# Side-chain swaps in a minibinder for the copper chaperone PCu(A)C

The target was the copper chaperone PCu(A)C from Pikeienuella.

Target sequence: MKLKLLAAAFAALLPMSAAADHSGHAAGDGAIMAVHPYAFATAATAKTGGAYVSLENHGPADRLVGVKSDVAAKVELHESLQEDGVMKMRAVEGLPLPEDGAIEMAPGGYHIMLMGLHRPLVEGESVPITLVFESGAELEVETPVKARGEMGGHADHSGHSGHSGMKKSD

Starting binder: GLSRRERRRFLRFLREMERHADDVDEYFRELIEEGYRVLRADNPELMLFIIQELLMIYWEKYHA

The two are predicted to dock like this:
Amino acid sequence: MKLKLLAAAFAALLPMSAAADHSGHAAGDGAIMAVHPYAFATAATAKTGGAYVSLENHGPADRLVGVKSDVAAKVELHESLQEDGVMKMRAVEGLPLPEDGAIEMAPGGYHIMLMGLHRPLVEGESVPITLVFESGAELEVETPVKARGEMGGHADHSGHSGHSGMKKSD
Amino acid sequence: GLSRRERRRFLRFLREMERHADDVDEYFRELIEEGYRVLRADNPELMLFIIQELLMIYWEKYHA
């Protein structure tokens, strides 16, 4: 009789699905998830890079208050914006992440700034980035490195629309 | 394609960054040159990429 085989196959399927997501470790009982994280490859001499780790919150309200990575001397959450027709960038102390809310990161908007890179970011490799929340939760994300300008070729429609440019009205 | 307003903003931004090109590094200058090419090619997605790259380098140099 084949009852043993059916029971073993059934038990082996249940625990593996969640691990294949590549979105990193969930924060706060798995309620905060990274969505399609990426960074761009840098020139060989570049000391600065950008990473984009959009978030979805399926749990209680929280706040993104920090970012960390060993790939750079300094890692900060920044915002690119337009003010009175002038394009600027500034550090961000934190971003609210309400229940059922999201944070979108993209060129021209919110981003993780990697300053003093210890080595260039290379297409096909990953950057480990840790996001830190006000609740004390942390989310580790293996962030794939993409070719420069890939967003202009075969755009990945991950997350929301691609209009994450400067937020100020014209 | 780029709106007329976006083209003016991008052009103004590139001119501002160009004023600092000799004080930063060769990569920053090359990005500005690429920005002018992107402006001619009318590619909004590459425009955002160039703007973002220049802003990051500018911030690190000047904290501004």

All structures and outcomes here were computed, so each verdict on binding is a prediction and not a measurement.

## M56Y

The model suggested that M56Y, in the binder's third helix, left affinity far lower than before, and the swap was dropped. Methionine had lain across target G49, G50, M89, H111 and M113. Tyrosine kept the target methionines and reached T48 and M115, but lost the glycines and H111. The binder shifted, and its Q52 lost a hydrogen bond to target S80. A rigid ring probably could not follow this surface as a flexible chain did.

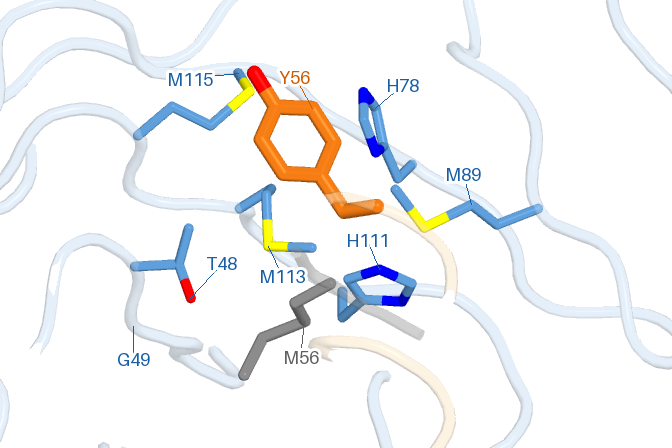
M56Y near target T48, G49, M89, H111 and M113, with the old side chain gray, the new one orange and target residues blue. The close-ups each come from a single predicted structure, whose polar contacts are dashed; only those that persist from model to model count as bonds in the text.

## E45Y

E45Y, also in the third helix, was a probable wash and was not kept. Glutamate had rested against target M151, whereas tyrosine found no lasting partner, and binder R9 lost touch with target M87. The glutamate's contact apparently contributed little.

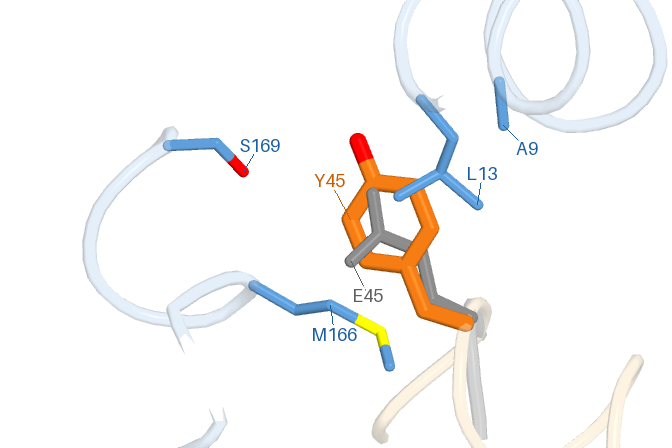
E45Y with target A9, L13, M166 and S169, the old binder overlaid on the new pose.

## Q52N

The Q52N mutant showed reduced predicted binding and was set aside. From the third helix, glutamine had hydrogen-bonded to target S80, H111 and the backbone of G108, while lying against P107. Asparagine held S80 and P107 and found a hydrogen bond to target Y52, but lost H111 and G108. It offers the same amide on a chain one carbon shorter, so reach was the likely problem.

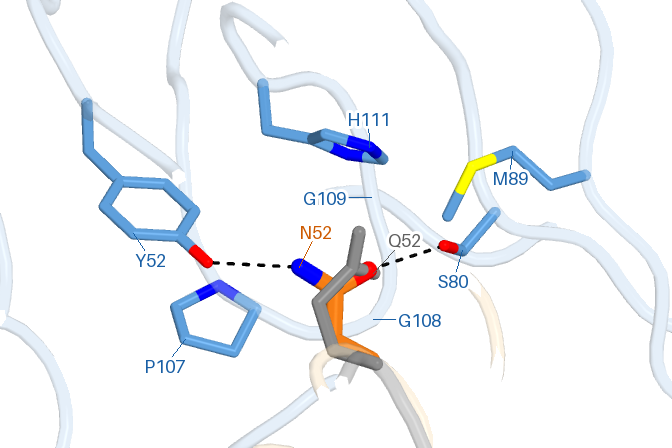
Q52N among target Y52, S80, P107, G108 and H111.

## E60K

With E60K present, the binder's hold was predicted to loosen greatly, and the swap was rejected. Near the end of the third helix, glutamate had hydrogen-bonded to target T48 and leaned against M115. The lysine mutant could not be placed reliably, leaving no new contacts to interpret. Lysine cannot accept a hydrogen bond, and its positive charge may have been unwelcome near target K47.

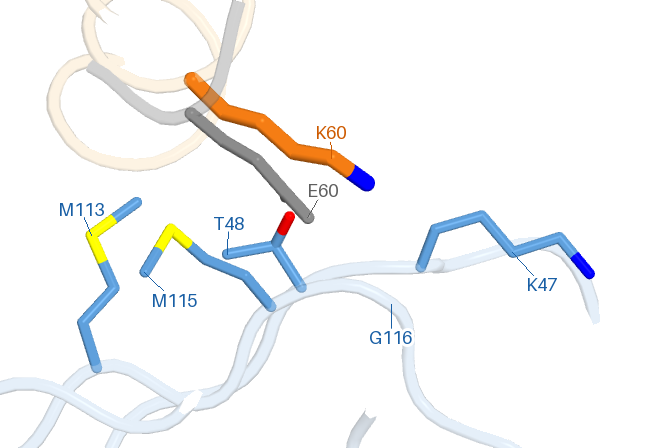
E60K beside target K47, T48, M115 and G116.

## E60T

The model suggested that E60T left affinity about where it was, so glutamate stayed. Threonine preserved both the hydrogen bond to target T48 and the contact with M115. Taken with the lysine result, this implied that the position needed no negative charge, and that a neutral hydroxyl could serve as the partner for T48.

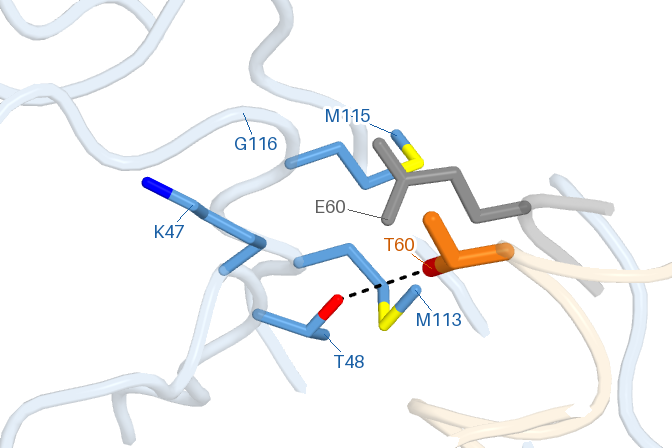
E60T beside target K47, T48, M115 and G116.

## M56L

M56L was a probable impairment and was discarded. Leucine retained target M89 and M113 and touched T48, but gave up G49, G50 and H111, as tyrosine had. A new salt bridge between binder E53 and target R148 did not make up the difference. Glycines leave a strand's backbone exposed, and slender, unbranched methionine seemed better able to settle against it.

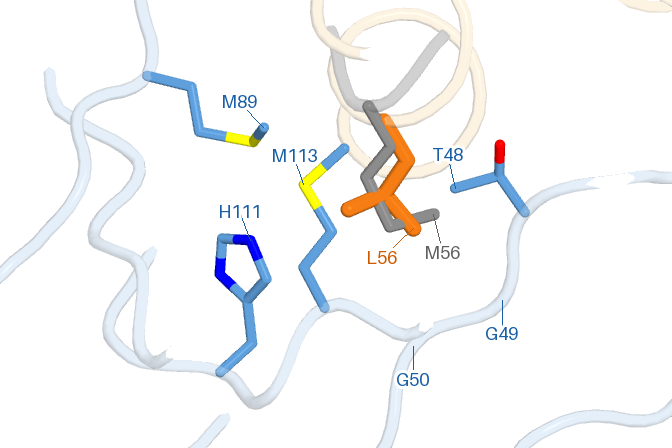
M56L among target T48, G49, G50, M89, H111 and M113.

## F10Y

The F10Y mutant showed improved predicted binding and became the best design so far. In the first helix, phenylalanine had only grazed target M87, whereas tyrosine rested against it. Binder L46 also gained contact with target M151. Aromatic rings pair well with methionine's polarizable sulfur, so the closer fit may explain the gain. No hydrogen bond to the target was seen for the added hydroxyl.

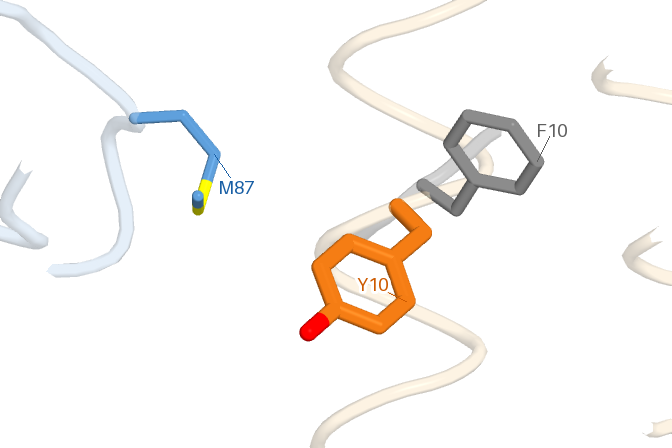
F10Y next to target M87.

## Q52N in the F10Y background

Once Q52N was added to the best design so far, the hold was predicted to loosen sharply, and glutamine was retained. Asparagine again bonded to target Y52 and S80 and touched P107, while losing H111 and the G108 backbone. Binder L55 picked up target M87, to no evident benefit. These contacts closely resembled those of the earlier Q52N mutant and did not explain the larger penalty.

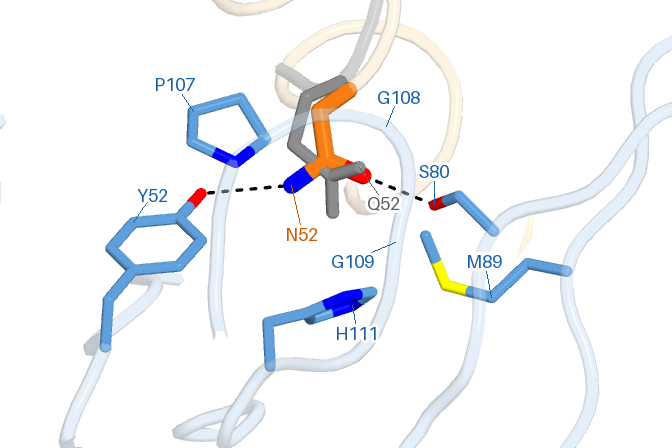
Q52N in the F10Y background, with target Y52, S80, P107, G108 and H111.

## M56L in the F10Y background

The model suggested that M56L left affinity far lower in this background, and it was not adopted. Leucine touched only target M89 and M113, again missing G49, G50 and H111. This time it gained neither the T48 contact nor the salt bridge elsewhere, which may account for the steeper fall. Hydrophobic character alone did not appear to be enough here.

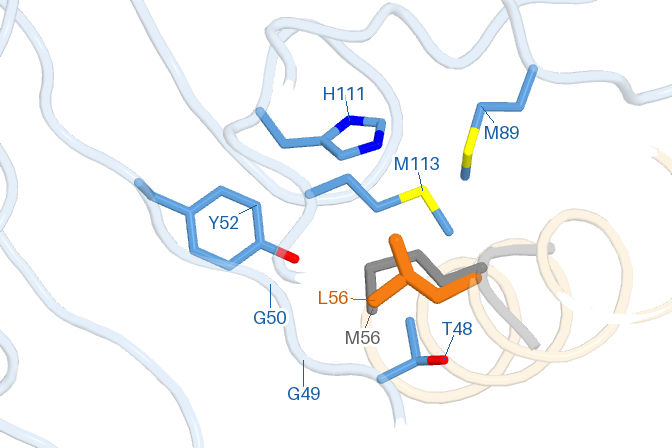
M56L in the F10Y background, with target G49, G50, M89, H111 and M113.

## R9Y

R9Y, in the first helix, was a probable impairment and was left behind. Arginine had hydrogen-bonded to target Q82 and lain against Q82 and M87. Tyrosine left Q82 for G85, V86 and M87, bonding to the backbone of M87. Although binder L48 and E53 gained contacts, Y10 lost target M87 and Q52 lost its close packing with target H111. The new ring may have won its place at the expense of more useful interactions.

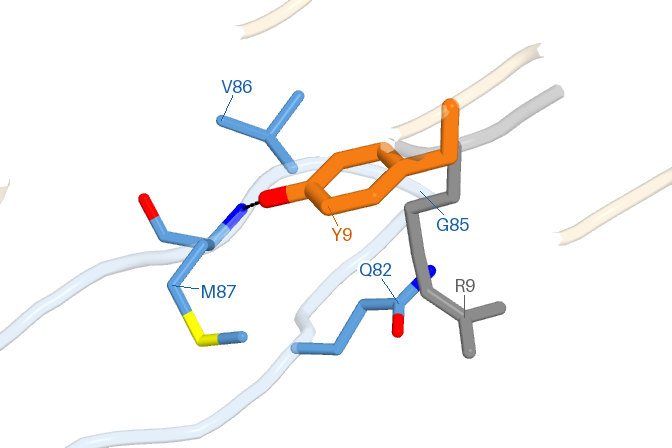
R9Y beside target Q82, G85, V86 and M87.

## L55Y

The L55Y mutant showed greatly reduced predicted binding and was rejected. In the best design so far, this third-helix leucine rested against target K88. With tyrosine, no dependable arrangement of the complex emerged. The larger ring may have crowded the strand carrying target M87, K88 and M89, though there were no contacts to confirm this.

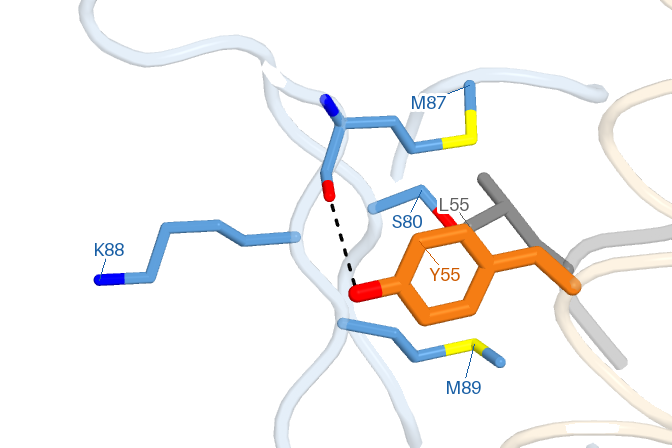
L55Y near target S80, M87, K88 and M89.

## R9I

Provided R9I was present, the hold was predicted to tighten, and the swap joined F10Y in the best design so far. Isoleucine gave up arginine's hydrogen bond to target Q82 but stayed against Q82 and M87 and added G85. Binder L55 also reached target M87. A compact hydrophobic side chain apparently filled this spot without the disruption seen with tyrosine, and its fit seemed worth more than the hydrogen bond.

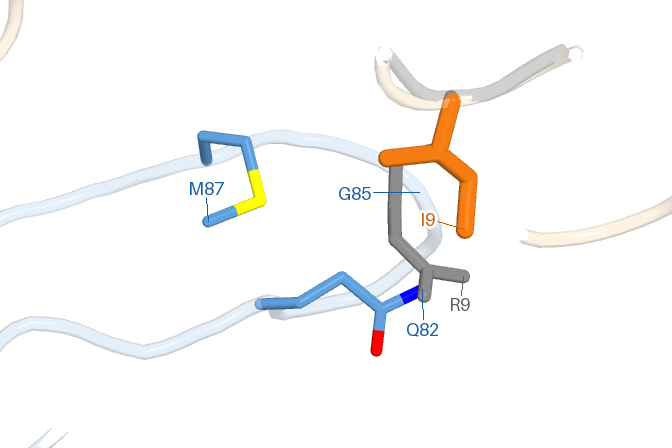
R9I beside target Q82, G85 and M87.

## Q52N in the F10Y/R9I background

The model suggested that Q52N once more left affinity lower than before, so it was dropped. Here asparagine kept the hydrogen bond to the target's G108 backbone, along with S80 and P107, and bonded to target Y52. H111 was still lost. That loss was common to all the asparagine mutants, making it the likeliest source of their shortfall.

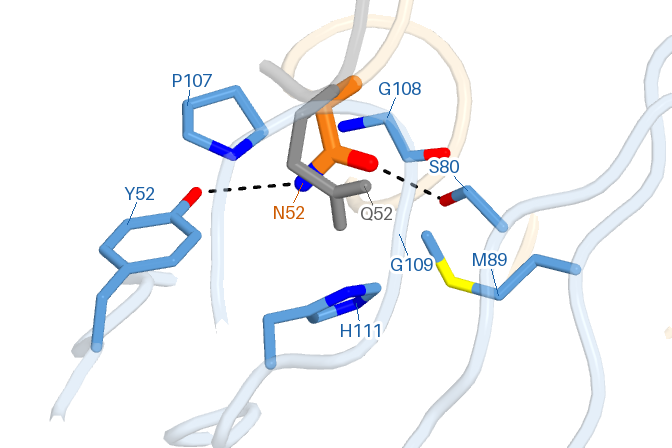
Q52N in the F10Y/R9I background, with target Y52, S80, P107, G108 and H111.

## L46M

L46M, in the third helix, was a probable wash, and leucine stayed. Leucine had only brushed target R148 and E150, and methionine made no persistent contact. Elsewhere, binder L48 met target M166, while binder R5 came near the similarly charged target K168. Exchanging one loosely engaged hydrophobic residue for another seemed to matter little.

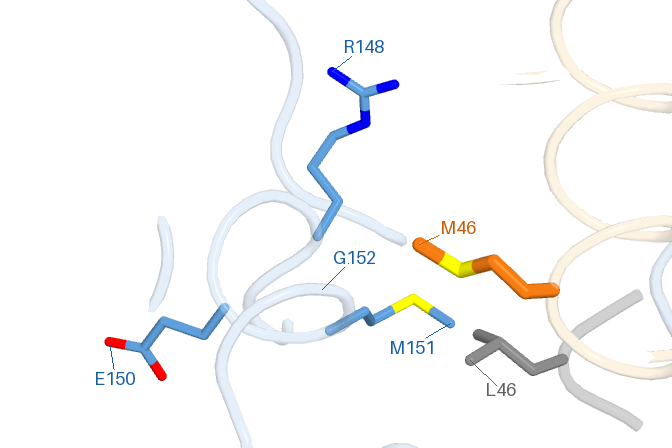
L46M near target R148, E150, M151 and G152.

## F13H

The F13H mutant showed reduced predicted binding and was not carried forward. Both rings touched target M87 from the first helix, but the binder changed position with histidine. The contacts alone did not explain the decline. A smaller, more polar ring may simply have been a poorer partner for methionine.

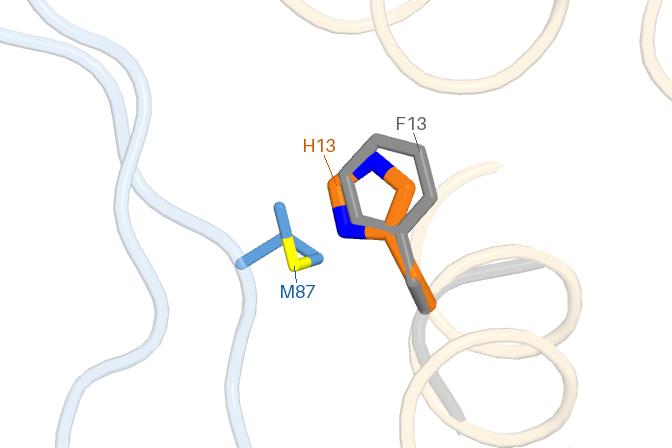
F13H next to target M87, the old binder overlaid on the new pose.

## I51Q

With I51Q present, the hold was predicted to stay much the same, and isoleucine was retained. Both side chains touched target M87 from the third helix. Glutamine's methylene groups may have supplied enough nonpolar surface, suggesting that this side of M87 tolerated polarity better than the side facing binder F13.

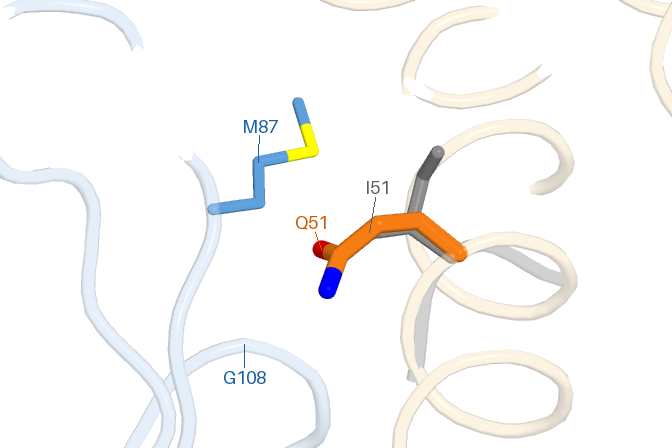
I51Q near target M87 and G108.

## Q52H

The model suggested that Q52H left affinity lower than before, and it was discarded. Histidine kept the hydrogen bonds to target S80 and the G108 backbone, added one to target Y52, and lay against P107, G108 and H111. However, it made no hydrogen bond to H111, and binder M56 lost target G49. As with asparagine, bonding to target Y52 appeared to be a poor exchange for bonding to H111, even when the side chain still touched it.

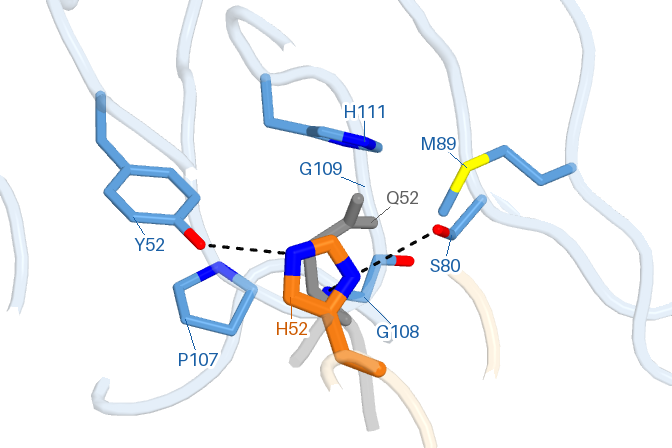
Q52H among target Y52, S80, P107, G108 and H111.

## I9S

I9S was a probable impairment, so isoleucine remained. Serine restored a hydrogen bond to target Q82 but surrendered isoleucine's packing against Q82, G85 and M87. Alongside the arginine and tyrosine results, this suggested that the site valued a well-sized nonpolar surface above hydrogen bonding.

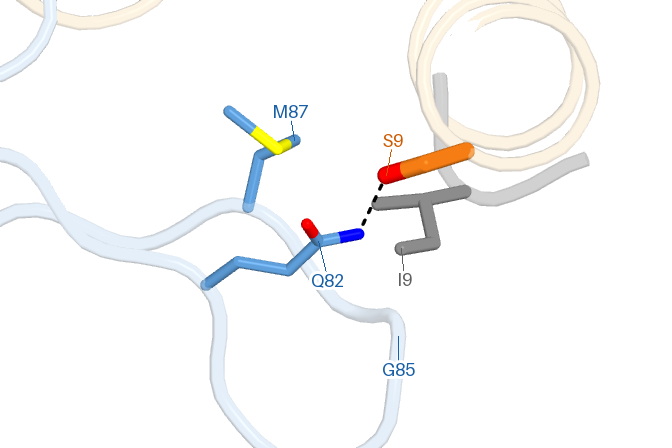
I9S beside target Q82, G85 and M87.

## F49E

The F49E mutant showed improved predicted binding and became the best design so far. In the third helix, phenylalanine had lain against target F40, R148 and M151. Glutamate kept F40 and R148, exchanged M151 for P107, and hydrogen-bonded to the backbone of G149. Binder V38 and L46 gained target M151 and G149 respectively, and binder R5 bonded to target Q82, while L55 lost target K88.

Glutamate probably suited this site because its carbon chain could still pack while its carboxylate engaged the loop's backbone. The nearby positive charge of R148 may have helped, although E49 formed no salt bridge with it.

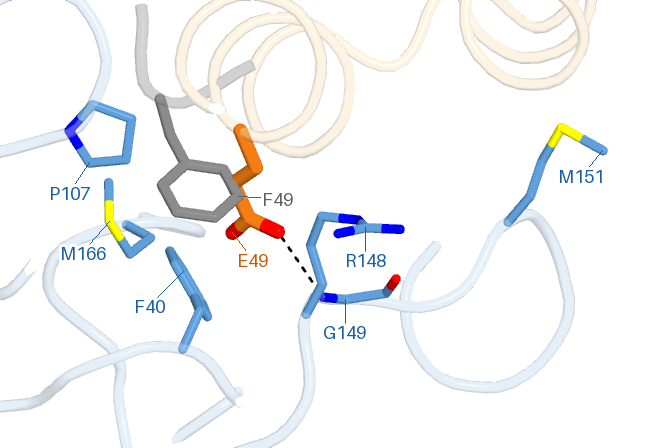
F49E among target F40, P107, R148, G149 and M151.

## The resulting design

The best design overall carried F10Y, R9I and F49E. It was predicted to bind far better than the starting binder, with a confidently modelled interface.

Final binder: GLSRRERRIYLRFLREMERHADDVDEYFRELIEEGYRVLRADNPELMLEIIQELLMIYWEKYHA

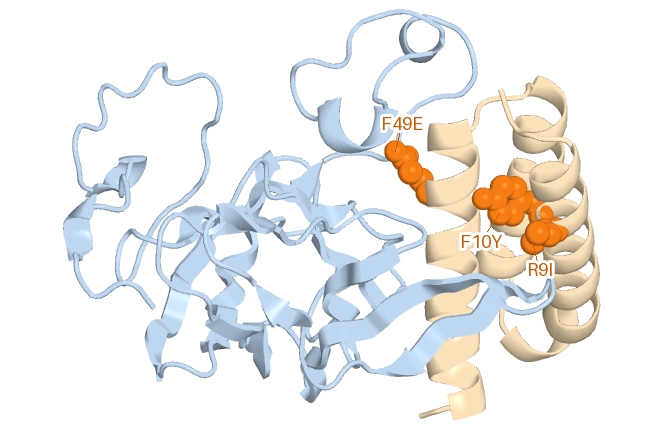
The whole final complex, with the target pale blue, the binder pale orange and the side chains that differ from the start as orange spheres.

## What this target wants from a binder

The predictions favored an interface built on the binder's third helix. Position 52 did best as glutamine, hydrogen-bonding to target S80, H111 and the G108 backbone. Position 56 did best as methionine, stretching over target G49 and G50 among M89, H111 and M113. Leucine suited position 55, and position 60 accepted either glutamate or threonine as a partner for target T48. Binder W59 lay against target H78, M89, M113 and M115, but was never varied.

Around target M87, the predictions favored nonpolar and aromatic cover from the first helix: isoleucine at 9, tyrosine at 10 and phenylalanine at 13. Toward the target loop from R148 to M151, they favored glutamate at 49, in a design where binder E53 paired with R148 and L46 lay along the loop. Positions 45, 46 and 51 were indifferent to the swaps tried.

The models argued against tyrosine at 9, 55 or 56, leucine at 56, asparagine or histidine at 52, lysine at 60, serine at 9 and histidine at 13. A new hydrogen bond did not pay when it came at the cost of close packing or of the bond to target H111.